# A nanobody against an archaeal Hsp20 protein

The target is an Hsp20 family protein from a Candidatus Bathyarchaeota archaeon.

Target sequence: MKEPEPLIDIFQNGDNIMVVAELKGFRKENIKARVEKRRLVLSANAHGRSYHKILSLPKAVVPESMRMAYKNGVVEIILKKAIEAKAIKELAG

Starting nanobody, numbered sequentially along the chain: QVQLQESGGGLVQAGGSLRLSCAASGSTISSSFVTWYRQAPGKQREWVATMTGLGLLDYASSVEGRFTLSRDNAKNTVYLQMNSLKPEDTAVYYCNLYYEGESYWGQGTQVTVSS

Modelled complex:
């Protein structure tokens, strides 16, 4: 029987996209996250173990807004929703 | 069965302060996302502030610098300290708890800020 895949939850809350992942067996410095358009690339490497996942985000986000916390095998990532489409519509009238 | 109870609302003059409480039962707030929303008469519900399970905080720009989230894990309660209140802060404030794909709402507590 295969080990269950780590749990990942992606949801919207206020001005943010929230990502919560169960990612046991790593340290915060082993975890990298980056945004490519509407995708979040989450990776981790330690002790001969590696994890790599590309996650589809429900909205475009501001990459430089990313904040990450990791504790007790749980990573939390907060990204601000991009306002480009809404802001463009308001400016264009 | 998760239940949320908001409290601490009331009538206050502009410039005043209130502290709202969101007490949870049936779930642990330190492993959950707790969010405050508000809804003024005739308006859509508006996001106010969020505290993540690991303690990251985020605020709507309209309240940043005036409102502060905190929690007391022993009481399983999240607080929203609201300072420098303005008439435009008048609304029913709702607490939302998000845990493992499920969302739970309280009944709301009224905040009225008079000029």
């Amino acid at each position: 029987m295969k080990e269950p895949e780590p749990l990942i939850d992606i949801f919207q809350n206020g001005d943010n996209i929230m990502v919560v992942a169960e990612l046991k067996g790593f340290r915060k410095e082993n975890i990298k996250a980056r945004v490519e358009k509407r995708r979040l690339v989450l990776s981790a490497n330690a002790h001969g173990r590696s994890y790599h996942k590309i996650l589809s985000l429900p909205k475009a986000v501001v990459p430089e807004s990313m904040r990450m916390a990791y504790k007790n095998g749980v990573v939390e990532i907060i990204l601000k929703k991009a306002i480009e489409a809404k802001a463009i519509k308001e400016l264009a009238g | 069965q998760v239940q949320l109870q908001e409290s601490g609302g009331g009538l206050v003059q502009a410039g005043g302060s209130l502290r709202l409480s969101c007490a949870a039962s049936g779930s642990t707030i330190s492993s959950s996302f707790v969010t405050w929303y508000r809804q003024a008469p005739g308006k859509q519900r508006e996001w106010v502030a969020t505290m993540t399970g690991l303690g990251l905080l985020d605020y709507a720009s309209s309240v940043e610098g005036r409102f502060t989230l905190s929690r007391d894990n022993a009481k399983n309660t999240v607080y929203l300290q609201m300072n420098s209140l303005k008439p435009e802060d008048t609304a029913v404030y709702y607490c939302n708890l998000y845990y493992e794909g499920e969302s739970y709402w309280g009944q709301g507590t009224q905040v009225t800020v008079s000029s």

All structures here are computer models, and every outcome is predicted from them rather than measured.

## CDR2 and its surroundings

Trial 1. With T50Q and L56W in CDR2, does the nanobody bind more tightly than the starting design?

Prediction: No; binding is much weaker. In the starting design, T50 hydrogen-bonds to the target's N13 and touches M18, while L56 rests on the target's A69 and I78. The variant has no reliable modelled position. Both replacements are larger, so crowding is plausible. The starting design remains the current lead.

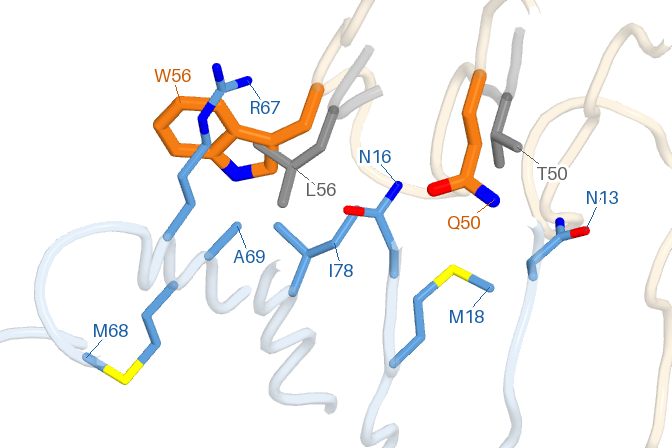
L56W and T50Q near the target's N13, M18, A69 and I78, with old side chains gray, new ones orange and target residues blue. Here and below, any dashes link polar atoms that lie close in one sampled model; a bond that most other predictions lack is treated as absent in the text.

Trial 2. Would adding L54I and Y59L, both in CDR2, improve our hit?

Prediction: No, a large setback. L54 lies against the target's A69, Y70, K71 and E76, and its backbone hydrogen-bonds to E76. Isoleucine keeps all this and adds V74, while binder residue 59 only grazes the target's K80 in either form. The contacts do not explain the drop.

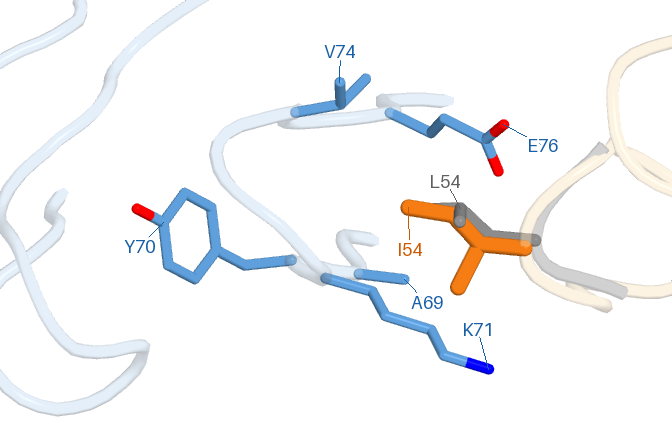
L54I beside the target's A69, Y70, K71, V74 and E76.

Trial 3. Would L54N, with G101N in CDR3, make a stronger or a weaker candidate?

Prediction: Much weaker, it seems. The model finds no convincing placement. G101 hardly reaches the target's D9, whereas L54 covers the patch around the target's A69 and K71. A polar amide may cover that patch poorly, though losing glycine's flexibility could also matter.

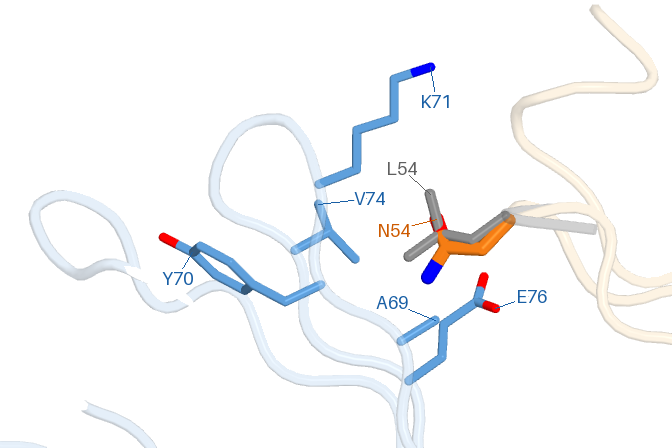
L54N, laid onto the earlier design's pose, near the target's A69, K71 and E76.

Trial 4. Do L57T and D58Q in CDR2 give tighter binding than the current lead?

Prediction: Yes, it binds more tightly. T57 keeps the backbone hydrogen bond to the target's R67 and adds a bond through its hydroxyl. D58 had a hydrogen bond to the target's N16 and a salt bridge with K80; Q58 instead bonds to the backbone of S65 and lies against I78 and K80. The binder's W47, T50 and L56 also gain contacts, while Y98 stops leaning on the target's D9. A closer overall fit may outweigh the lost salt bridge. This variant becomes the current lead.

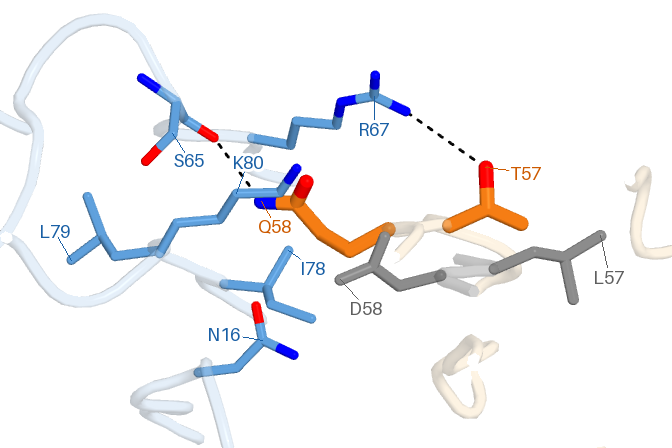
D58Q and L57T among the target's N16, S65, R67, I78 and K80.

Trial 5. Would swapping the current lead for its L54W, T57V variant improve our hit?

Prediction: No, a major setback. Compared with leucine, W54 gives up the target's Y70 and gains a hydrogen bond to the backbone of V74. Valine matches threonine's shape but lacks the hydroxyl, so position 57 retains only its backbone bond to the target's R67. That loss or tryptophan's bulk could be responsible.

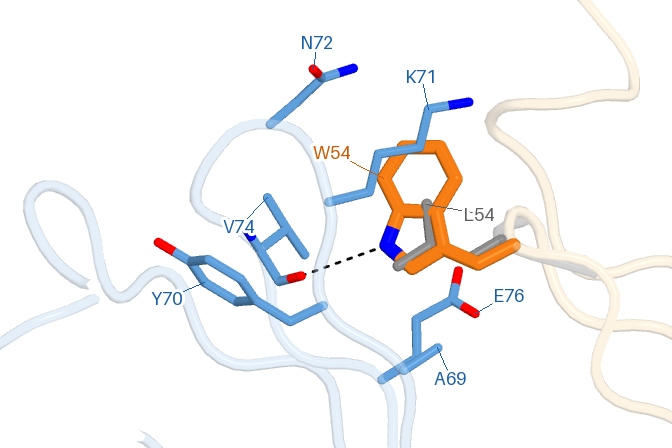
W54 replacing L54 near the target's A69, Y70, K71, V74 and E76.

Trial 6. Would T52S and G53L in CDR2 strengthen or weaken the candidate?

Prediction: Weaken it greatly, it seems. Both positions keep their hydrogen bonds to the target's E76, and L53 now presses against that residue too, while the binder's T50 loses the target's I78. Perhaps leucine is too large here or threonine's methyl helps shape the loop, but the contacts reveal little.

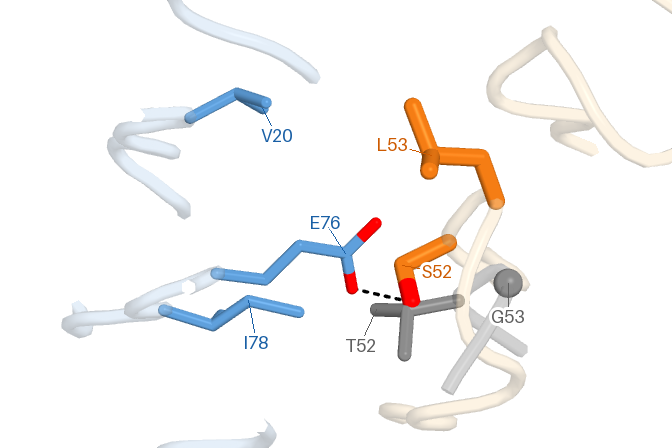
T52S and G53L near the target's V20, E76 and I78.

## CDR1 and CDR3 alongside CDR2

Trial 7. Does a variant with T57N, plus Y98W in CDR3, bind more tightly than the current lead?

Prediction: No; binding is far weaker. N57 holds the target's R67 through the backbone alone. W98 stays against the target's F11 but lacks tyrosine's hydrogen bond to D9. Each mutation removes a polar contact, and we cannot separate their effects.

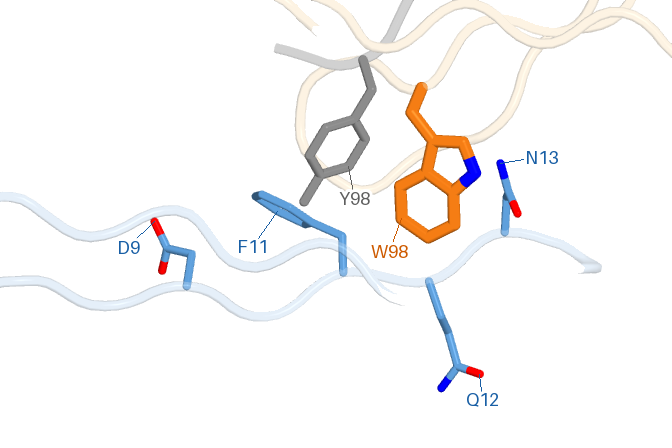
Y98W beside the target's D9, F11, Q12 and N13.

Trial 8. Would T35Y in CDR1, together with L54F, improve our hit?

Prediction: Yes, an improvement. T35 by now scarcely reaches the target's N13, and the longer tyrosine settles against it. F54 trades the target's Y70 for V74 while keeping A69, K71 and E76. The binder's T50 and Q58 gain hydrogen bonds to the target's N16 and the backbone of I78, respectively. The rings may fill space that the smaller side chains left open, though neither is tested alone. Both join the current lead.

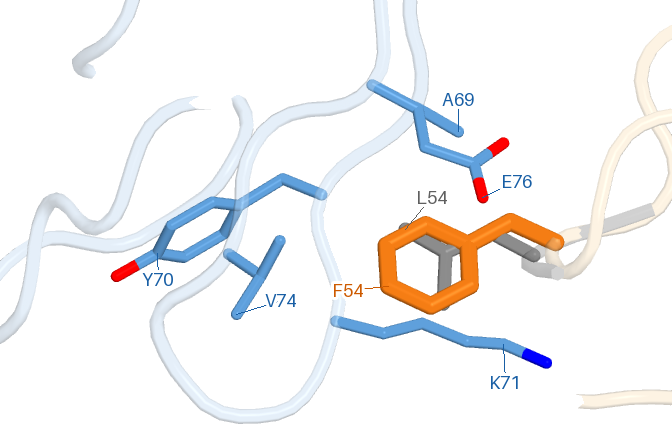
L54F against the target's A69, Y70, K71, V74 and E76.

Trial 9. Would the Y35R, T57Q variant be a stronger or a weaker candidate?

Prediction: Far weaker, it seems. No dependable complex emerges. In the current lead, T57 only brushes the target's R67, while Y35 sits against the target's N13. That makes the exchange of a ring for a flexible, charged side chain the likelier cause, though this is an inference.

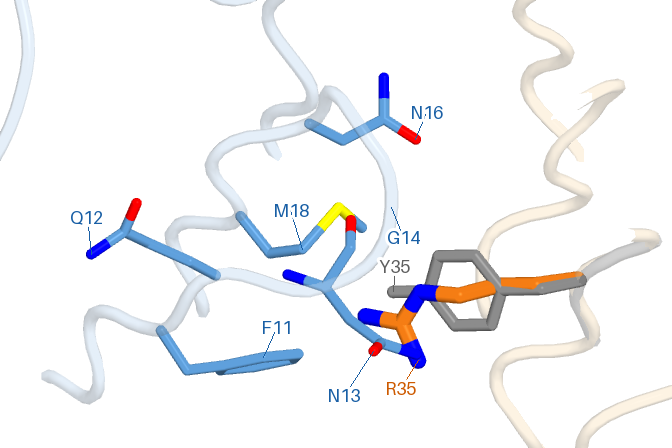
Y35R, laid onto the earlier design's pose, near the target's F11, N13 and M18.

Trial 10. With Y35L and L56I, does the nanobody bind more tightly than the current lead?

Prediction: No; binding is much weaker. L35 still touches the target's N13, and I56 meets the same target residues as leucine: R67, M68, A69, E76 and I78. The differences lie nearby. The binder's Y37 and N96 lose their hydrogen bonds to N13, and Q58 exchanges its bond to the target's I78 backbone for one to N16. Side-chain shape may therefore matter for positioning the neighbours.

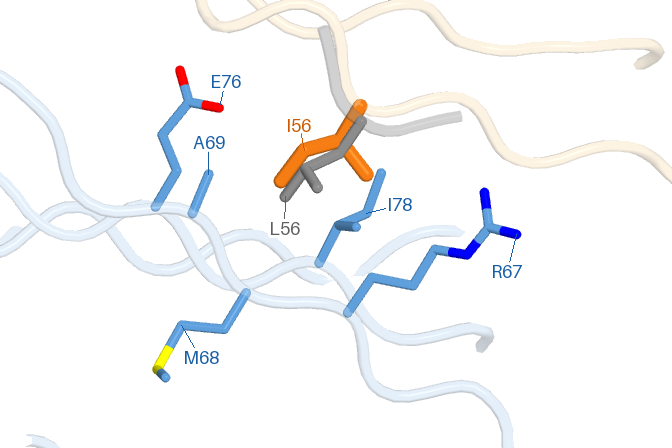
L56I among the target's R67, M68, A69, E76 and I78.

Trial 11. Would introducing F54N, with N96S in CDR3, improve our hit?

Prediction: No, a severe setback. The variant cannot be placed with confidence. It removes the ring that covers the target's A69, K71 and V74, and shortens a side chain that hydrogen-bonds to the target's N13. The result echoes the earlier asparagine at 54, again with a second mutation as a possible cause.

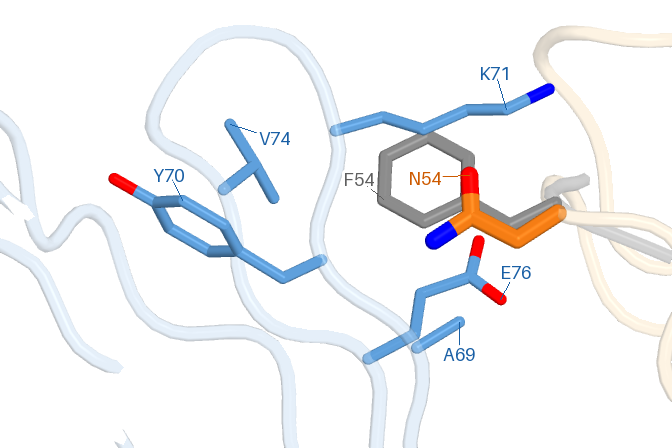
F54N, laid onto the earlier design's pose, near the target's A69, K71 and V74.

## Around the target's E76, I78 and N13

Trial 12. Would L56Q and Q58E make a stronger or a weaker candidate?

Prediction: Much weaker, it seems. The model settles on no trustworthy arrangement. Glutamine puts a polar group where L56 covers the target's A69 and I78. Glutamate might pair with the target's K80, but it cannot donate hydrogen bonds to backbone carbonyls, as Q58 presumably does at the target's S65 and I78.

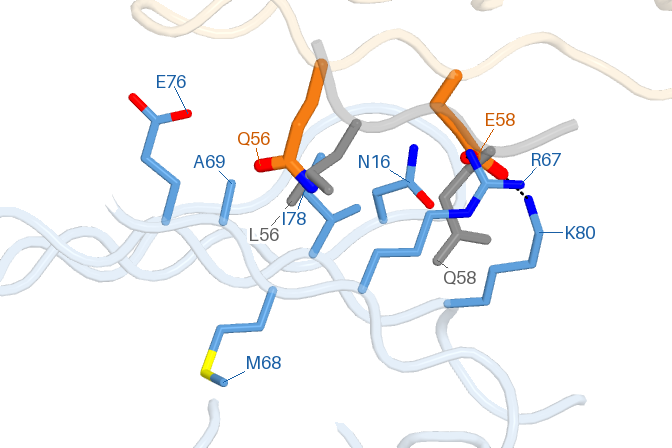
L56Q and Q58E near the target's R67, A69, I78 and K80.

Trial 13. Do G53A and Y98E give tighter binding than the current lead?

Prediction: Yes, binding is tighter. A53 keeps the backbone bond to the target's E76, and its methyl may steady the loop. Y98 rested on the target's F11; E98 instead lies against N13 and hydrogen-bonds to it, a carboxylate being a good partner for that amide. The binder's T52 and Q58 gain contact with the target's E76 and N16, respectively, while a few contacts lapse, including Q58's bond to the I78 backbone. Credit belongs to the pair, and both enter the current lead.

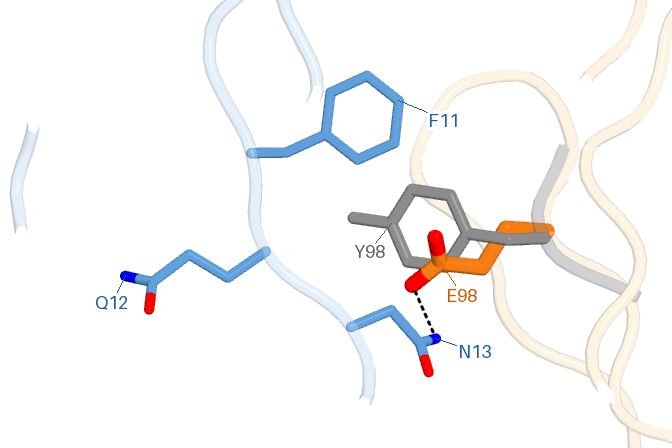
Y98E beside the target's F11, Q12 and N13.

Trial 14. Would swapping the current lead for its F54L, Q58I variant improve our hit?

Prediction: No, a large setback. Leucine at 54 regains the target's Y70 and gives up V74. I58 still lies against the target's I78 and K80, but loses N16 and cannot make glutamine's hydrogen bond to the S65 backbone. The binder's T52 also slips off I78. This suggests that the ring, the amide or both are worth keeping.

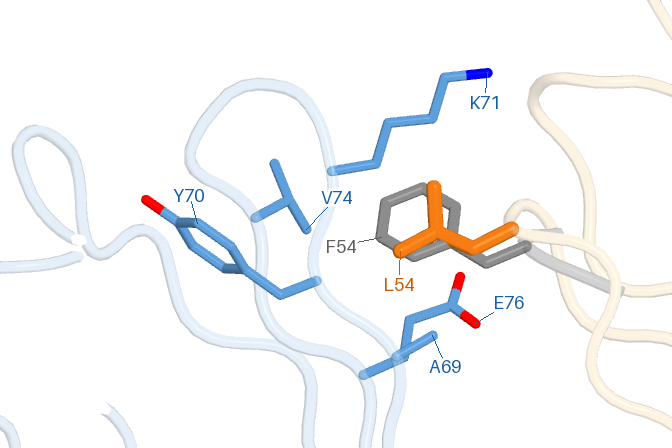
F54L near the target's A69, Y70, K71, V74 and E76.

Trial 15. Would T52I with E98P be a stronger or a weaker candidate?

Prediction: Far weaker, it seems. The modelled placement is unreliable. Isoleucine lacks the hydroxyl that T52 offers the target's E76. Proline removes the carboxylate that meets the target's N13, and could distort CDR3 as well.

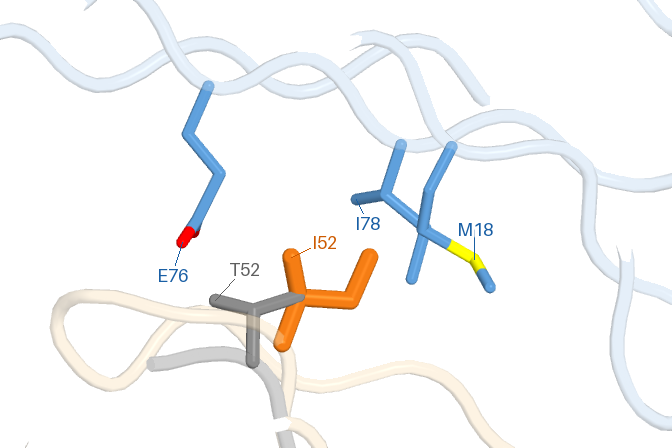
T52I, laid onto the earlier design's pose, near the target's M18, E76 and I78.

Trial 16. Does the T52I, F54K variant bind more tightly than the current lead?

Prediction: No; binding is much weaker, with no credible complex to inspect. Again the hydroxyl facing the target's E76 is gone. Lysine might reach that glutamate, but it replaces a flat, nonpolar ring with a positive charge beside the target's K71. Either mutation could account for the result.

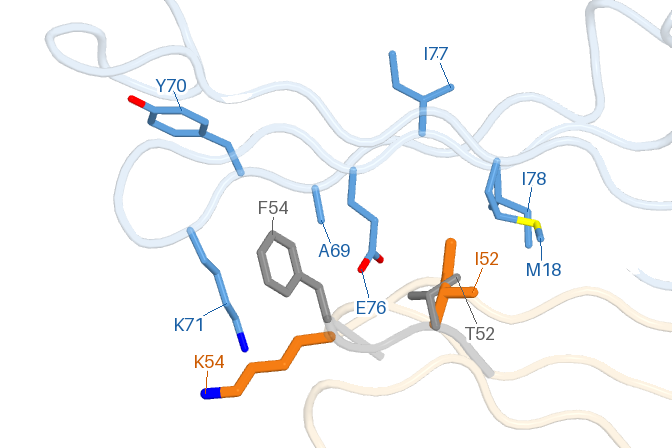
F54K and T52I, laid onto the earlier design's pose, near the target's A69, K71, E76 and I78.

## The whole interface

The best design comes from trial 13 and carries T35Y, G53A, L54F, L57T, D58Q and Y98E. It is predicted to bind far better than the starting nanobody, and its interface is modelled with confidence.

Final sequence: QVQLQESGGGLVQAGGSLRLSCAASGSTISSSFVYWYRQAPGKQREWVATMTAFGLTQYASSVEGRFTLSRDNAKNTVYLQMNSLKPEDTAVYYCNLEYEGESYWGQGTQVTVSS

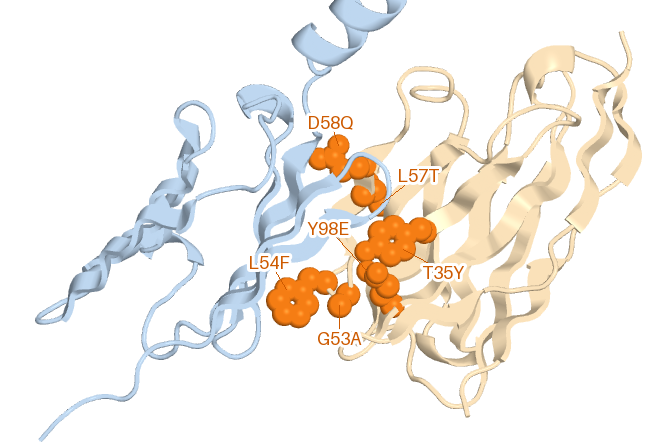
The final complex, with the target pale blue, the binder pale orange and side chains that differ from the start as orange spheres.

What does this target want from a binder? Because mutations came in pairs, each preference is tentative. Along the target's strands, the predictions favor a CDR2 that mixes nonpolar cover with well-placed hydrogen bonds. They favor threonine at 52 for the target's E76, a small residue at 53, phenylalanine at 54 over A69, K71 and V74, and leucine at 56 over A69 and I78. At 58 they favor a neutral amide that reaches the target's S65 backbone. Threonine accompanies it at 57, although its contact with the target's R67 fades in later designs.

Around the target's N13, the predictions favor tyrosine at 35, with the binder's Y37, N96 and E98 as hydrogen-bond partners. The binder's F33 covers the target's F11, M18 and V20 in both the starting and final designs. In the final model, framework W47 lies over the target's G14 and D15, and E64 forms a salt bridge with the target's K80.

The predictions argue against polar or charged side chains at 54 and 56, large ones at 53, and losing the hydrogen-bonding groups at 52 and 58. Even near matches deserve caution: variants with serine at 52 or isoleucine at 54 or 56 keep their local contacts and are still predicted to bind much more weakly.